The target is the DUF6362 domain-containing protein of the Bathymodiolus platifrons methanotrophic gill symbiont.

Target sequence: MSWTEKMVAERFEACVKTLRKLPAVRMGGYVSAWPDIVYTPKEINRQEPKPIRFTALPDEITRMEETLTWIHWVNEAERHLIWLRAYRVPWRVVARKTGVPRTSAQRYWEEALRKIARCLEAERNAA

Starting nanobody, numbered sequentially along the chain: QVQLQESGGGLVQAGGSLRLSCAASGNTFDLLLLGWYRQAPGKEREFVAAIALLGTTVYADSVKGRFTISRDNAKNTVYLQMNSLKPEDTAVYYCASILNDYWGQGTQVTVSS

The two are predicted to dock like this:
């Protein structure tokens, strides 16, 4: 099957899930290393018991690392949008935190995913 | 705080080899995806190679088969072995913490004809 924007977006969401299982990231390192805008105020206000400890499975880590390599095809602003949406930050909050109007942010995000999908298809066809 | 320090650049004749090193420090996120970019005079910075924490690699098409990226996690050091060098490989090479878009100060590689 051909790579689609939706498939790429889903892989980045899965990547975030796996990143949260890494010990240094789970200690708040990942959240702290990103701009403070990764979480919405609503998500921050959830009651949060001590984080559930998970060990990332080998296959999850392999897929995460593969997905991480894809970001070299896009620029810093595109990466920021991809990660915000992978964390499921609402578009209203994305627009506020980036200073980019909501419709423009959505368009740039879709364009970034499309660029990645095209590069993946190009690699697949060249193999 | 991520810190990146490149070394190993220099002047080499076409067909020769160099090995670049990058001493890296930072948290796990800073070190998840490390790599190399390069910038020739008058050109945009371009991707060369990247390596993830557990060894997954990716290369730009222009360097596949000639360059090898590796990392030593005990030393937190990333290497770029550059073989069969060509004049068009002449550039400043930057080590990068790619997820954070941080670059080192760069090391000059010059390949003479």
């Amino acid at each position: 099957m051909s790579w689609t924007e939706k498939m790429v977006a889903e892989r980045f969401e899965a990547c975030v899930k796996t990143l949260r299982k890494l010990p240094a990231v789970r200690m708040g390192g990942y959240v702290s290393a990103w701009p403070d805008i990764v979480y919405t105020p609503k998500e921050i206000n959830r009651q949060e018991p001590k984080p559930i400890r998970f060990t990332a499975l080998p296959d999850e880590i392999t897929r995460m690392e593969e997905t991480l390599t894809w970001i070299h095809w896009v620029n810093e602003a595109e990466r920021h949008l991809i990660w915000l949406r992978a964390y499921r930050v609402p578009w209203r909050v994305v627009a506020r935190k980036t200073g980019v109007p909501r419709t423009s942010a959505q368009r740039y995000w879709e364009e970034a995913l499309r660029k990645i999908a095209r590069c993946l298809e190009a690699e697949r066809n060249a193999a | 705080q991520v810190q990146l320090q490149e070394s190993g650049g220099g002047l080499v004749q076409a067909g020769g080899s160099l090995r670049l090193s990058c001493a890296a420090s930072g948290n796990t996120f800073d070190l998840l995806l490390l790599g190399w970019y390069r910038q020739a005079p008058g050109k945009e910075r371009e991707f060369v190679a990247a390596i993830a924490l557990l060894g997954t690699t990716v290369y730009a098409d222009s360097v596949k088969g000639r360059f090898t990226i590796s990392r030593d996690n005990a030393k937190n050091t990333v290497y770029l072995q550059m073989n069969s060098l060509k004049p068009e490989d002449t550039a400043v090479y930057y080590c990068a913490s790619i997820l954070n878009d941080y670059w080192g100060q760069g090391t000059q590689v010059t390949v003479s004809s």

All structures and binding changes here are computed predictions, unconfirmed by measurement.

Step 1 mutates the binder's Leu32 to Thr in CDR1, where the leucine grazes the target's Leu19, Leu22 and Leu68. Per the model, this probably lowers affinity. Threonine skims only Leu68, and is likely too short and polar for these greasy surroundings.

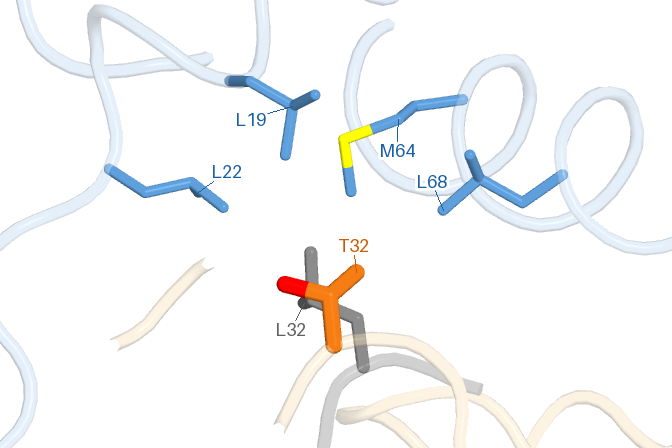
Leu32 to Thr beside target Leu19, Leu22 and Leu68, with the old side chain gray, the new one orange and target residues blue. Throughout, dashed lines are the polar contacts of just the one model drawn; the description keeps to bonds found in a majority of the models.

Step 2 pairs Thr28 to Asp in CDR1 with Leu53 to Gln in CDR2. Thr28 has no lasting target contact, and Leu53 just brushes the target's Glu65. With both in place, predicted binding is much weaker than for the parent, the best design so far. No reliable pose emerges, and the sparse original contacts explain little about either mutation.

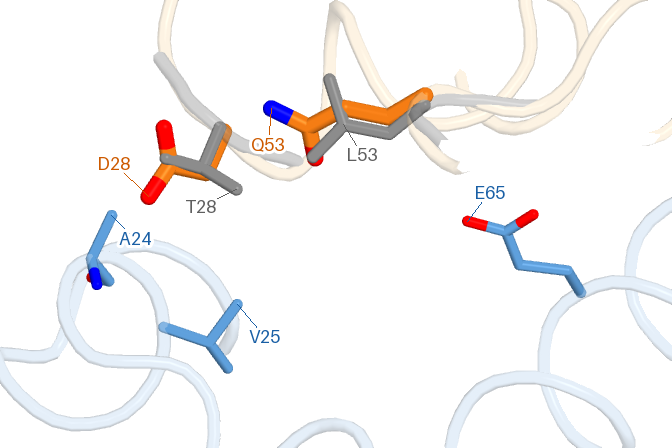
Thr28 to Asp and Leu53 to Gln, overlaid on the parent's pose near target Ala24, Val25 and Glu65.

Step 3 combines Val58 to Trp in CDR2 with Asp101 to His in CDR3. Val58 rests against the target's Thr69 and His72, while Asp101 forms a salt bridge with its Arg79 and lies close to the like-charged Glu76. For this variant, binding probably deteriorates sharply. The model cannot place it with confidence. Tryptophan may crowd the helix and histidine gives up the negative charge, but their effects cannot be separated.

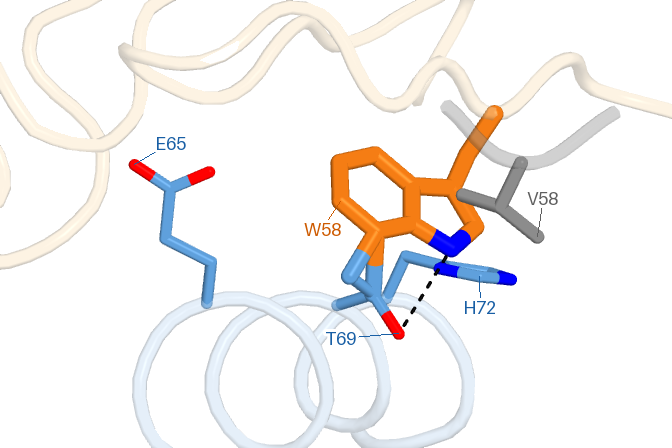
Val58 to Trp, with target Glu65, Thr69 and His72.

Step 4 changes Thr56 to Asp in CDR2. The threonine hydrogen-bonds to the target's Glu65 and leans on both Glu65 and Glu66. The model predicts a large drop in affinity. It finds no dependable pose, plausibly because a carboxylate replaces a hydrogen-bond donor and is repelled by the two glutamates.

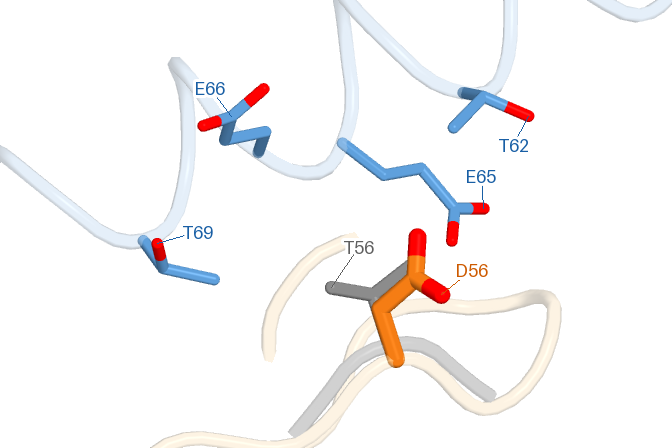
Thr56 to Asp, overlaid on the parent's pose near target Thr62, Glu65, Glu66 and Thr69.

Step 5 mutates Leu54 to Phe in CDR2. The leucine lies against the target's Ile61 and Glu65, with a backbone hydrogen bond to the latter. With phenylalanine in place, predicted binding is stronger than for the parent. The same contacts remain, and the broad ring may cover them more fully. Elsewhere in the binder, Thr56 gains a backbone hydrogen bond to Glu65 and Phe29 leaves the target's Trp34. This variant becomes the parent.

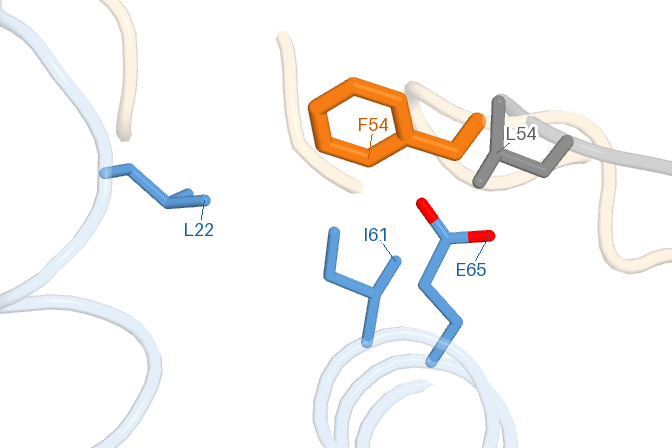
Leu54 to Phe, with target Leu22, Ile61 and Glu65.

Step 6 changes Ile98 to Tyr in CDR3, where isoleucine touches the target's Ile71 and makes a backbone hydrogen bond to its Arg79. For this variant, binding probably persists unchanged. Tyrosine keeps the bond but loses Ile71. The binder's Phe29 and Asn76 reach the target's Trp83 and Met27 respectively, while binder Leu33 leaves target Thr69, so gains and losses may cancel. The parent keeps Ile98.

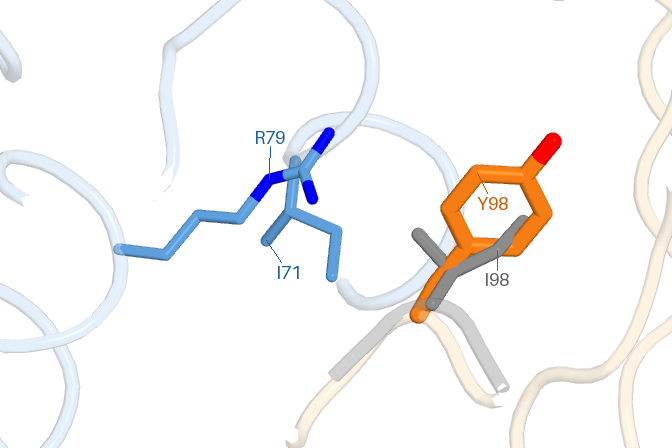
Ile98 to Tyr, with target Ile71 and Arg79.

Step 7 pairs Thr28 to Arg with Ile98 to Leu. Thr28 has no regular partner, and Ile98 meets the target's Ile71 and Arg79. Per the model, the pair probably boosts affinity. Arg28 reaches the target's Val31, while Leu98 keeps the backbone bond to Arg79 but no longer rests on Ile71. Arginine's reach may help, though neither mutation is tested alone. Both carry forward.

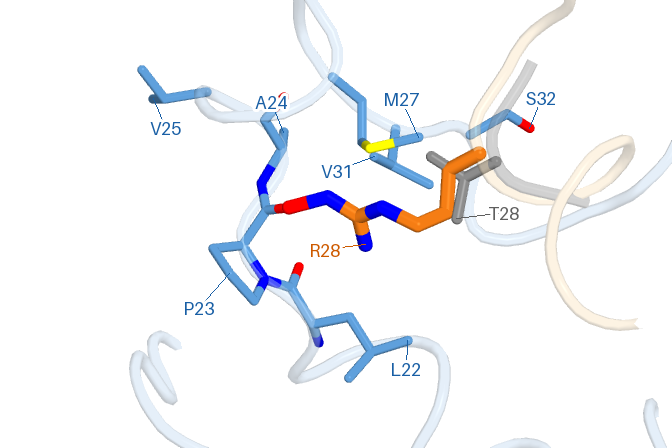
Thr28 to Arg, with target residues including Leu22, Pro23 and Val31.

Step 8 mutates Phe29 to Leu in CDR1, where the ring now sits against the target's Pro35. With leucine in place, predicted binding is about the same as for the parent. Leucine finds no consistent contact and the pose shifts, which suggests the phenylalanine contact is worth little. The mutation is not kept.

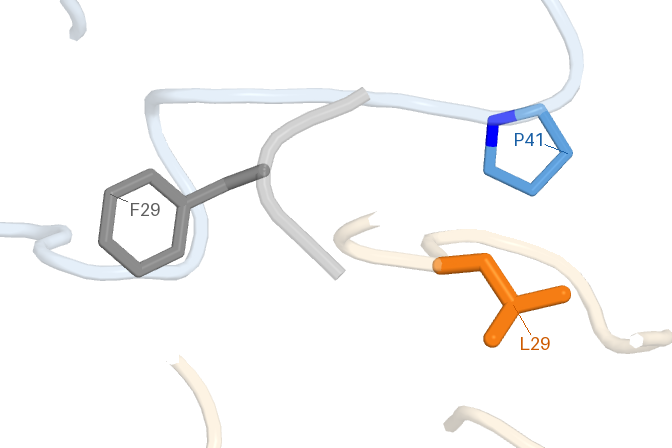
Phe29 to Leu near target Pro41, with the old binder overlaid on the new pose.

Step 9 changes Phe54 to Tyr. In this parent, the ring touches the target's Leu22 as well as Ile61 and Glu65. For the tyrosine variant, binding probably holds steady. All three contacts and the backbone bond survive, so the added hydroxyl seems tolerated without contributing. Phe54 stays.

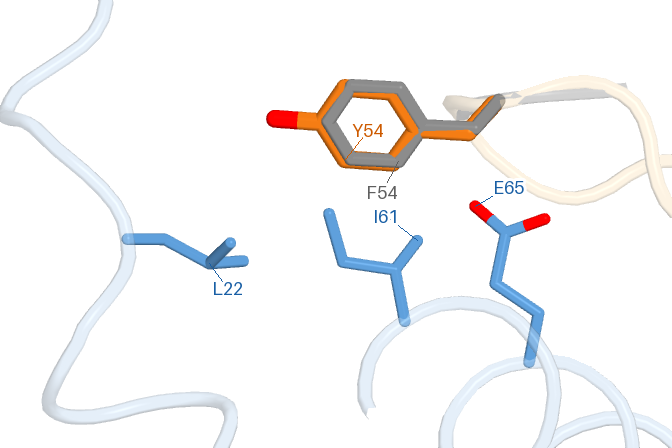
Phe54 to Tyr, with target Leu22, Ile61 and Glu65.

Step 10 combines Gly55 to Ile in CDR2 with Leu99 to Arg in CDR3. Gly55 lightly contacts the target's Glu65, and Leu99 nestles among its Leu68, Ile71 and Trp83. Per the model, the pair probably lowers affinity greatly. No convincing complex forms. A charge in that hydrophobic patch could be responsible, as could a branched side chain straining the CDR2 loop.

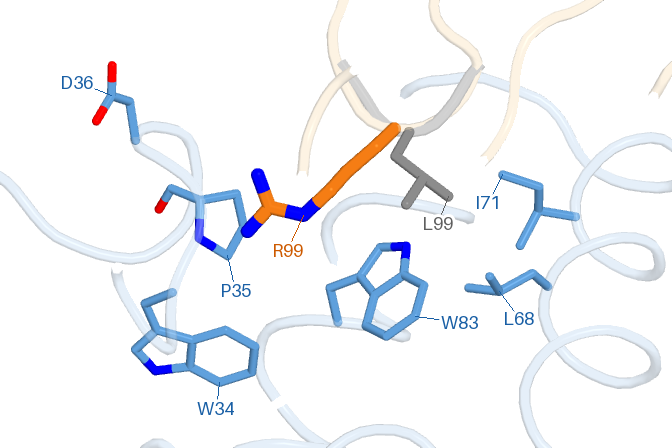
Leu99 to Arg, overlaid on the parent's pose near target residues including Leu68, Ile71 and Trp83.

Step 11 mutates Thr56 to Asn. The threonine now hydrogen-bonds to the target's Glu65 through both backbone and side chain. With asparagine in place, predicted binding is weaker than for the parent. It keeps the backbone bond and touches Glu65 and Glu66, but the side-chain bond disappears. Together with step 4, this suggests that threonine's hydroxyl is well positioned for Glu65.

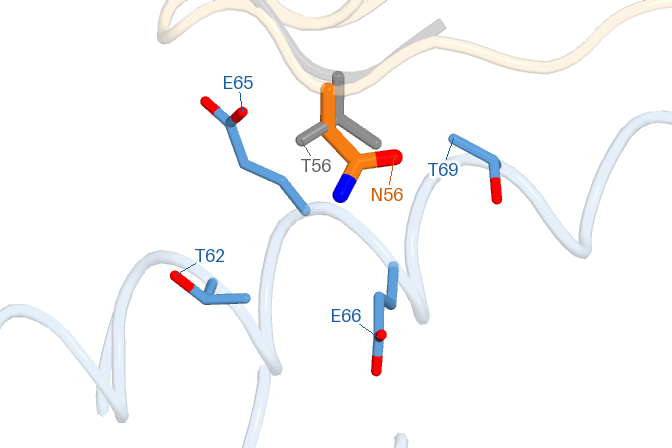
Thr56 to Asn, with target Thr62, Glu65, Glu66 and Thr69.

Step 12 changes Phe54 to Ile, at the ring spanning the target's Leu22, Ile61 and Glu65. For this variant, binding probably deteriorates. Isoleucine retains Ile61, Glu65 and the backbone bond but misses Leu22. Like the original leucine, it apparently covers less of this surface than an aromatic ring.

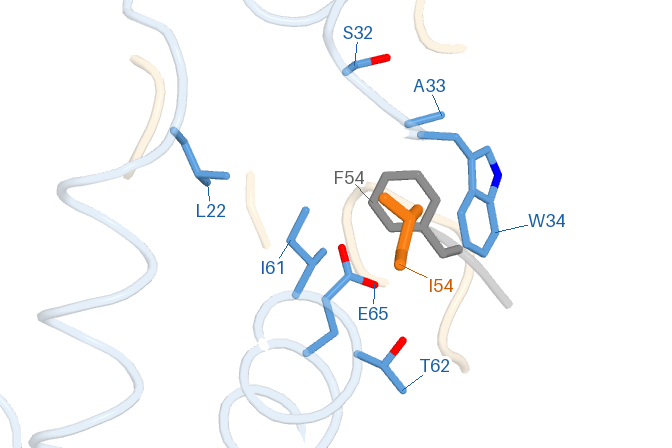
Phe54 to Ile, with target residues including Leu22, Ile61 and Glu65.

Step 13 mutates Phe29 to Trp, where the phenylalanine's one partner is the target's Pro35. Per the model, this probably boosts affinity. Tryptophan holds Pro35 and adds the target's Leu19, Ile37 and Trp83. Its double ring appears to bridge a hydrophobic patch that neither phenylalanine nor leucine can span. Trp29 joins the parent.

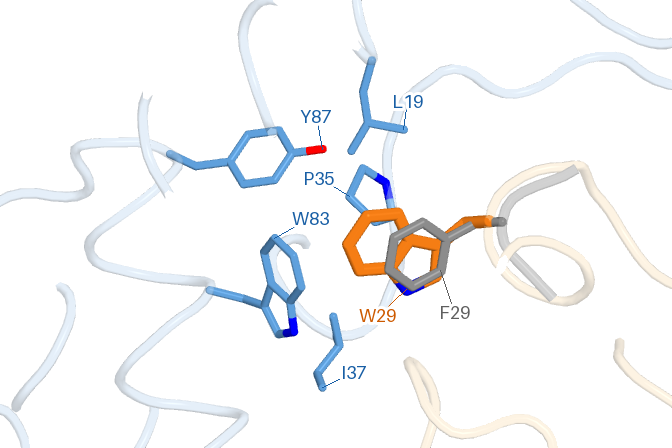
Phe29 to Trp, with target Leu19, Pro35, Ile37, Trp83 and Tyr87.

Step 14 pairs Phe54 to Ser with Leu98 to Phe. Phe54 covers the target's Leu22, Ile61 and Glu65, and Leu98 makes the backbone bond to its Arg79. With both mutations in place, predicted binding is far weaker than for the parent. Ser54 adds a hydrogen bond to Glu65 but gives up the hydrophobic contacts, and the binder's Gly55 loses a backbone bond to Glu65. Phe98 only skims the target's Ile71 and Arg79, without the hydrogen bond. Losses at either site could account for the drop.

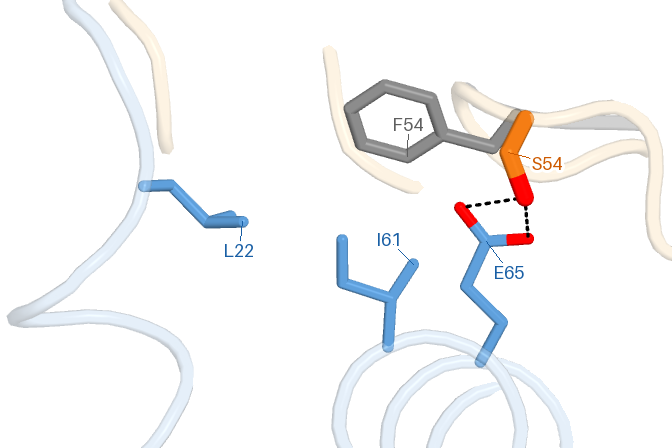
Phe54 to Ser, with target Leu22, Ile61 and Glu65.

Step 15 changes Leu32 to Asp, where the leucine now rests against the target's Leu19. For this variant, binding probably deteriorates severely. The model settles on no trustworthy pose. Burying a charge among leucines is likely costlier still than placing the neutral threonine of step 1 there.

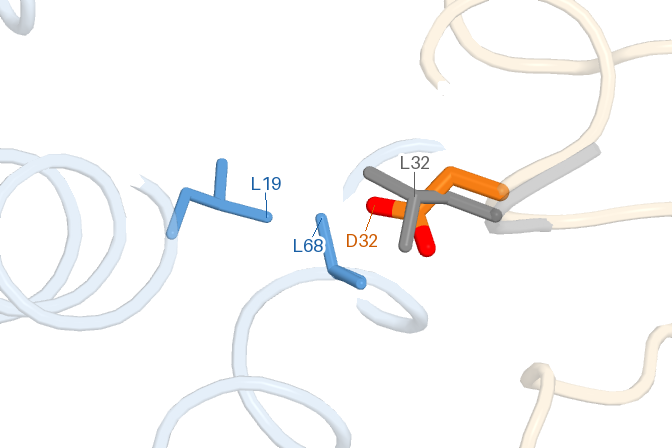
Leu32 to Asp, overlaid on the parent's pose near target Leu19 and Leu68.

Step 16 mutates Asp101 to Pro, at the residue that salt-bridges the target's Arg79 beside Glu76. Per the model, this probably does not alter affinity. Proline touches only Glu76. In the binder, Leu98 gains contact with target Ile71, Leu99 leaves target Trp83, and Gly55 loses its backbone bond to Glu65. Relief from Glu76 repulsion may offset the missing salt bridge. Asp101 stays.

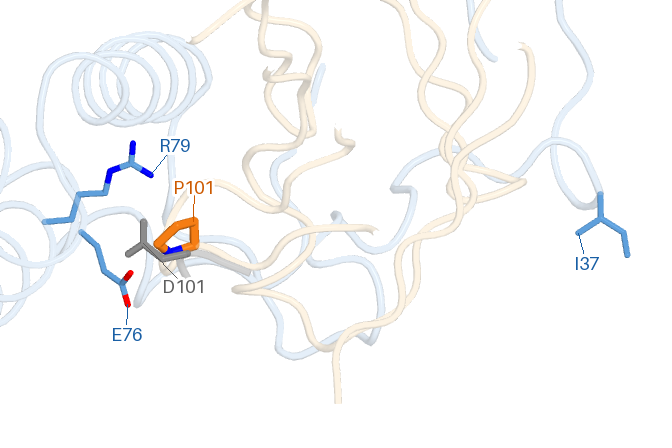
Asp101 to Pro, with target Ile37, Glu76 and Arg79.

Step 17 changes Asn100 to Asp in CDR3, a position with no persistent target contact. With aspartate in place, predicted binding is about the same as for the parent. It too finds no partner, which likely explains the indifference, and Asn100 is retained.

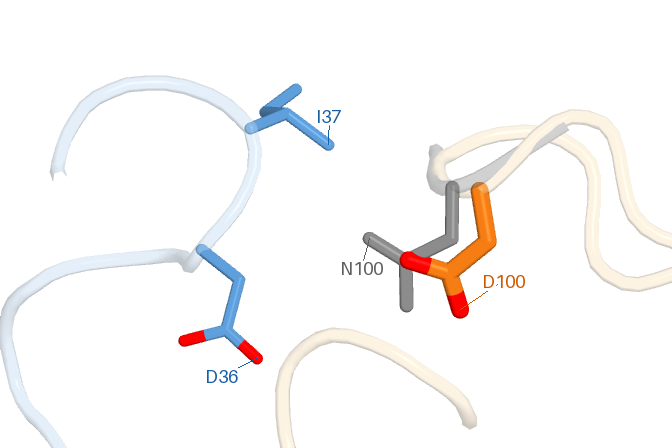
Asn100 to Asp, with target Asp36 and Ile37.

The best design is the step 13 variant, carrying Thr28 to Arg, Phe29 to Trp, Leu54 to Phe and Ile98 to Leu. It has a confidently modelled interface and is predicted to bind far better than the starting nanobody.

Final sequence: QVQLQESGGGLVQAGGSLRLSCAASGNRWDLLLLGWYRQAPGKEREFVAAIALFGTTVYADSVKGRFTISRDNAKNTVYLQMNSLKPEDTAVYYCASLLNDYWGQGTQVTVSS

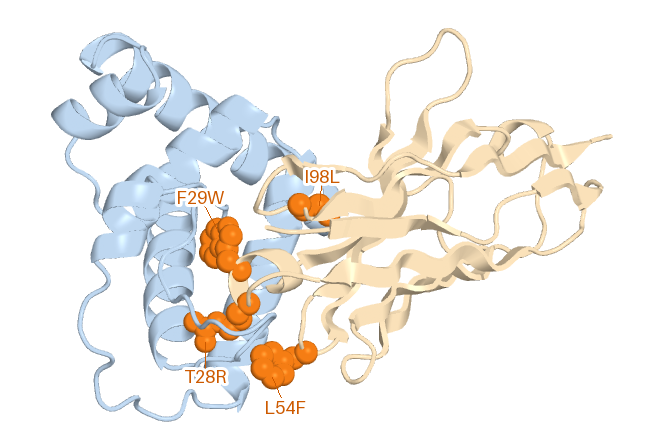
The final complex, with the target pale blue, the binder pale orange and side chains that differ from the start as orange spheres.

Against this target, the predictions favor broad hydrophobic coverage anchored by hydrogen bonds. Binder position 29 does best with tryptophan, spanning target Leu19, Pro35, Ile37 and Trp83. Position 54 prefers phenylalanine or tyrosine over target Leu22, Ile61 and Glu65, and position 32 suits leucine against target Leu19. The binder's Leu33 and Leu99 cover target Leu68 and Ile71, while its Phe47 and Val58 meet target His72, though none of these four is varied alone.

The target's Glu65 takes backbone hydrogen bonds from binder residues 53 to 56, plus a side-chain bond that favors threonine at 56. Its Arg79 bonds to the binder's Tyr37 and the backbone of residue 98, whereas the salt bridge from Asp101 appears replaceable. The binder's Arg28 hydrogen-bonds to the backbone of target Leu22 and Pro23 in the final model, although its own contribution is unresolved.

The predictions disfavor small polar or acidic side chains at binder position 32, aspartate or asparagine at 56, and aliphatic side chains in place of the ring at 54. Tryptophan at 58, isoleucine at 55 and arginine at 99 also warrant caution, though each appears only alongside a second mutation.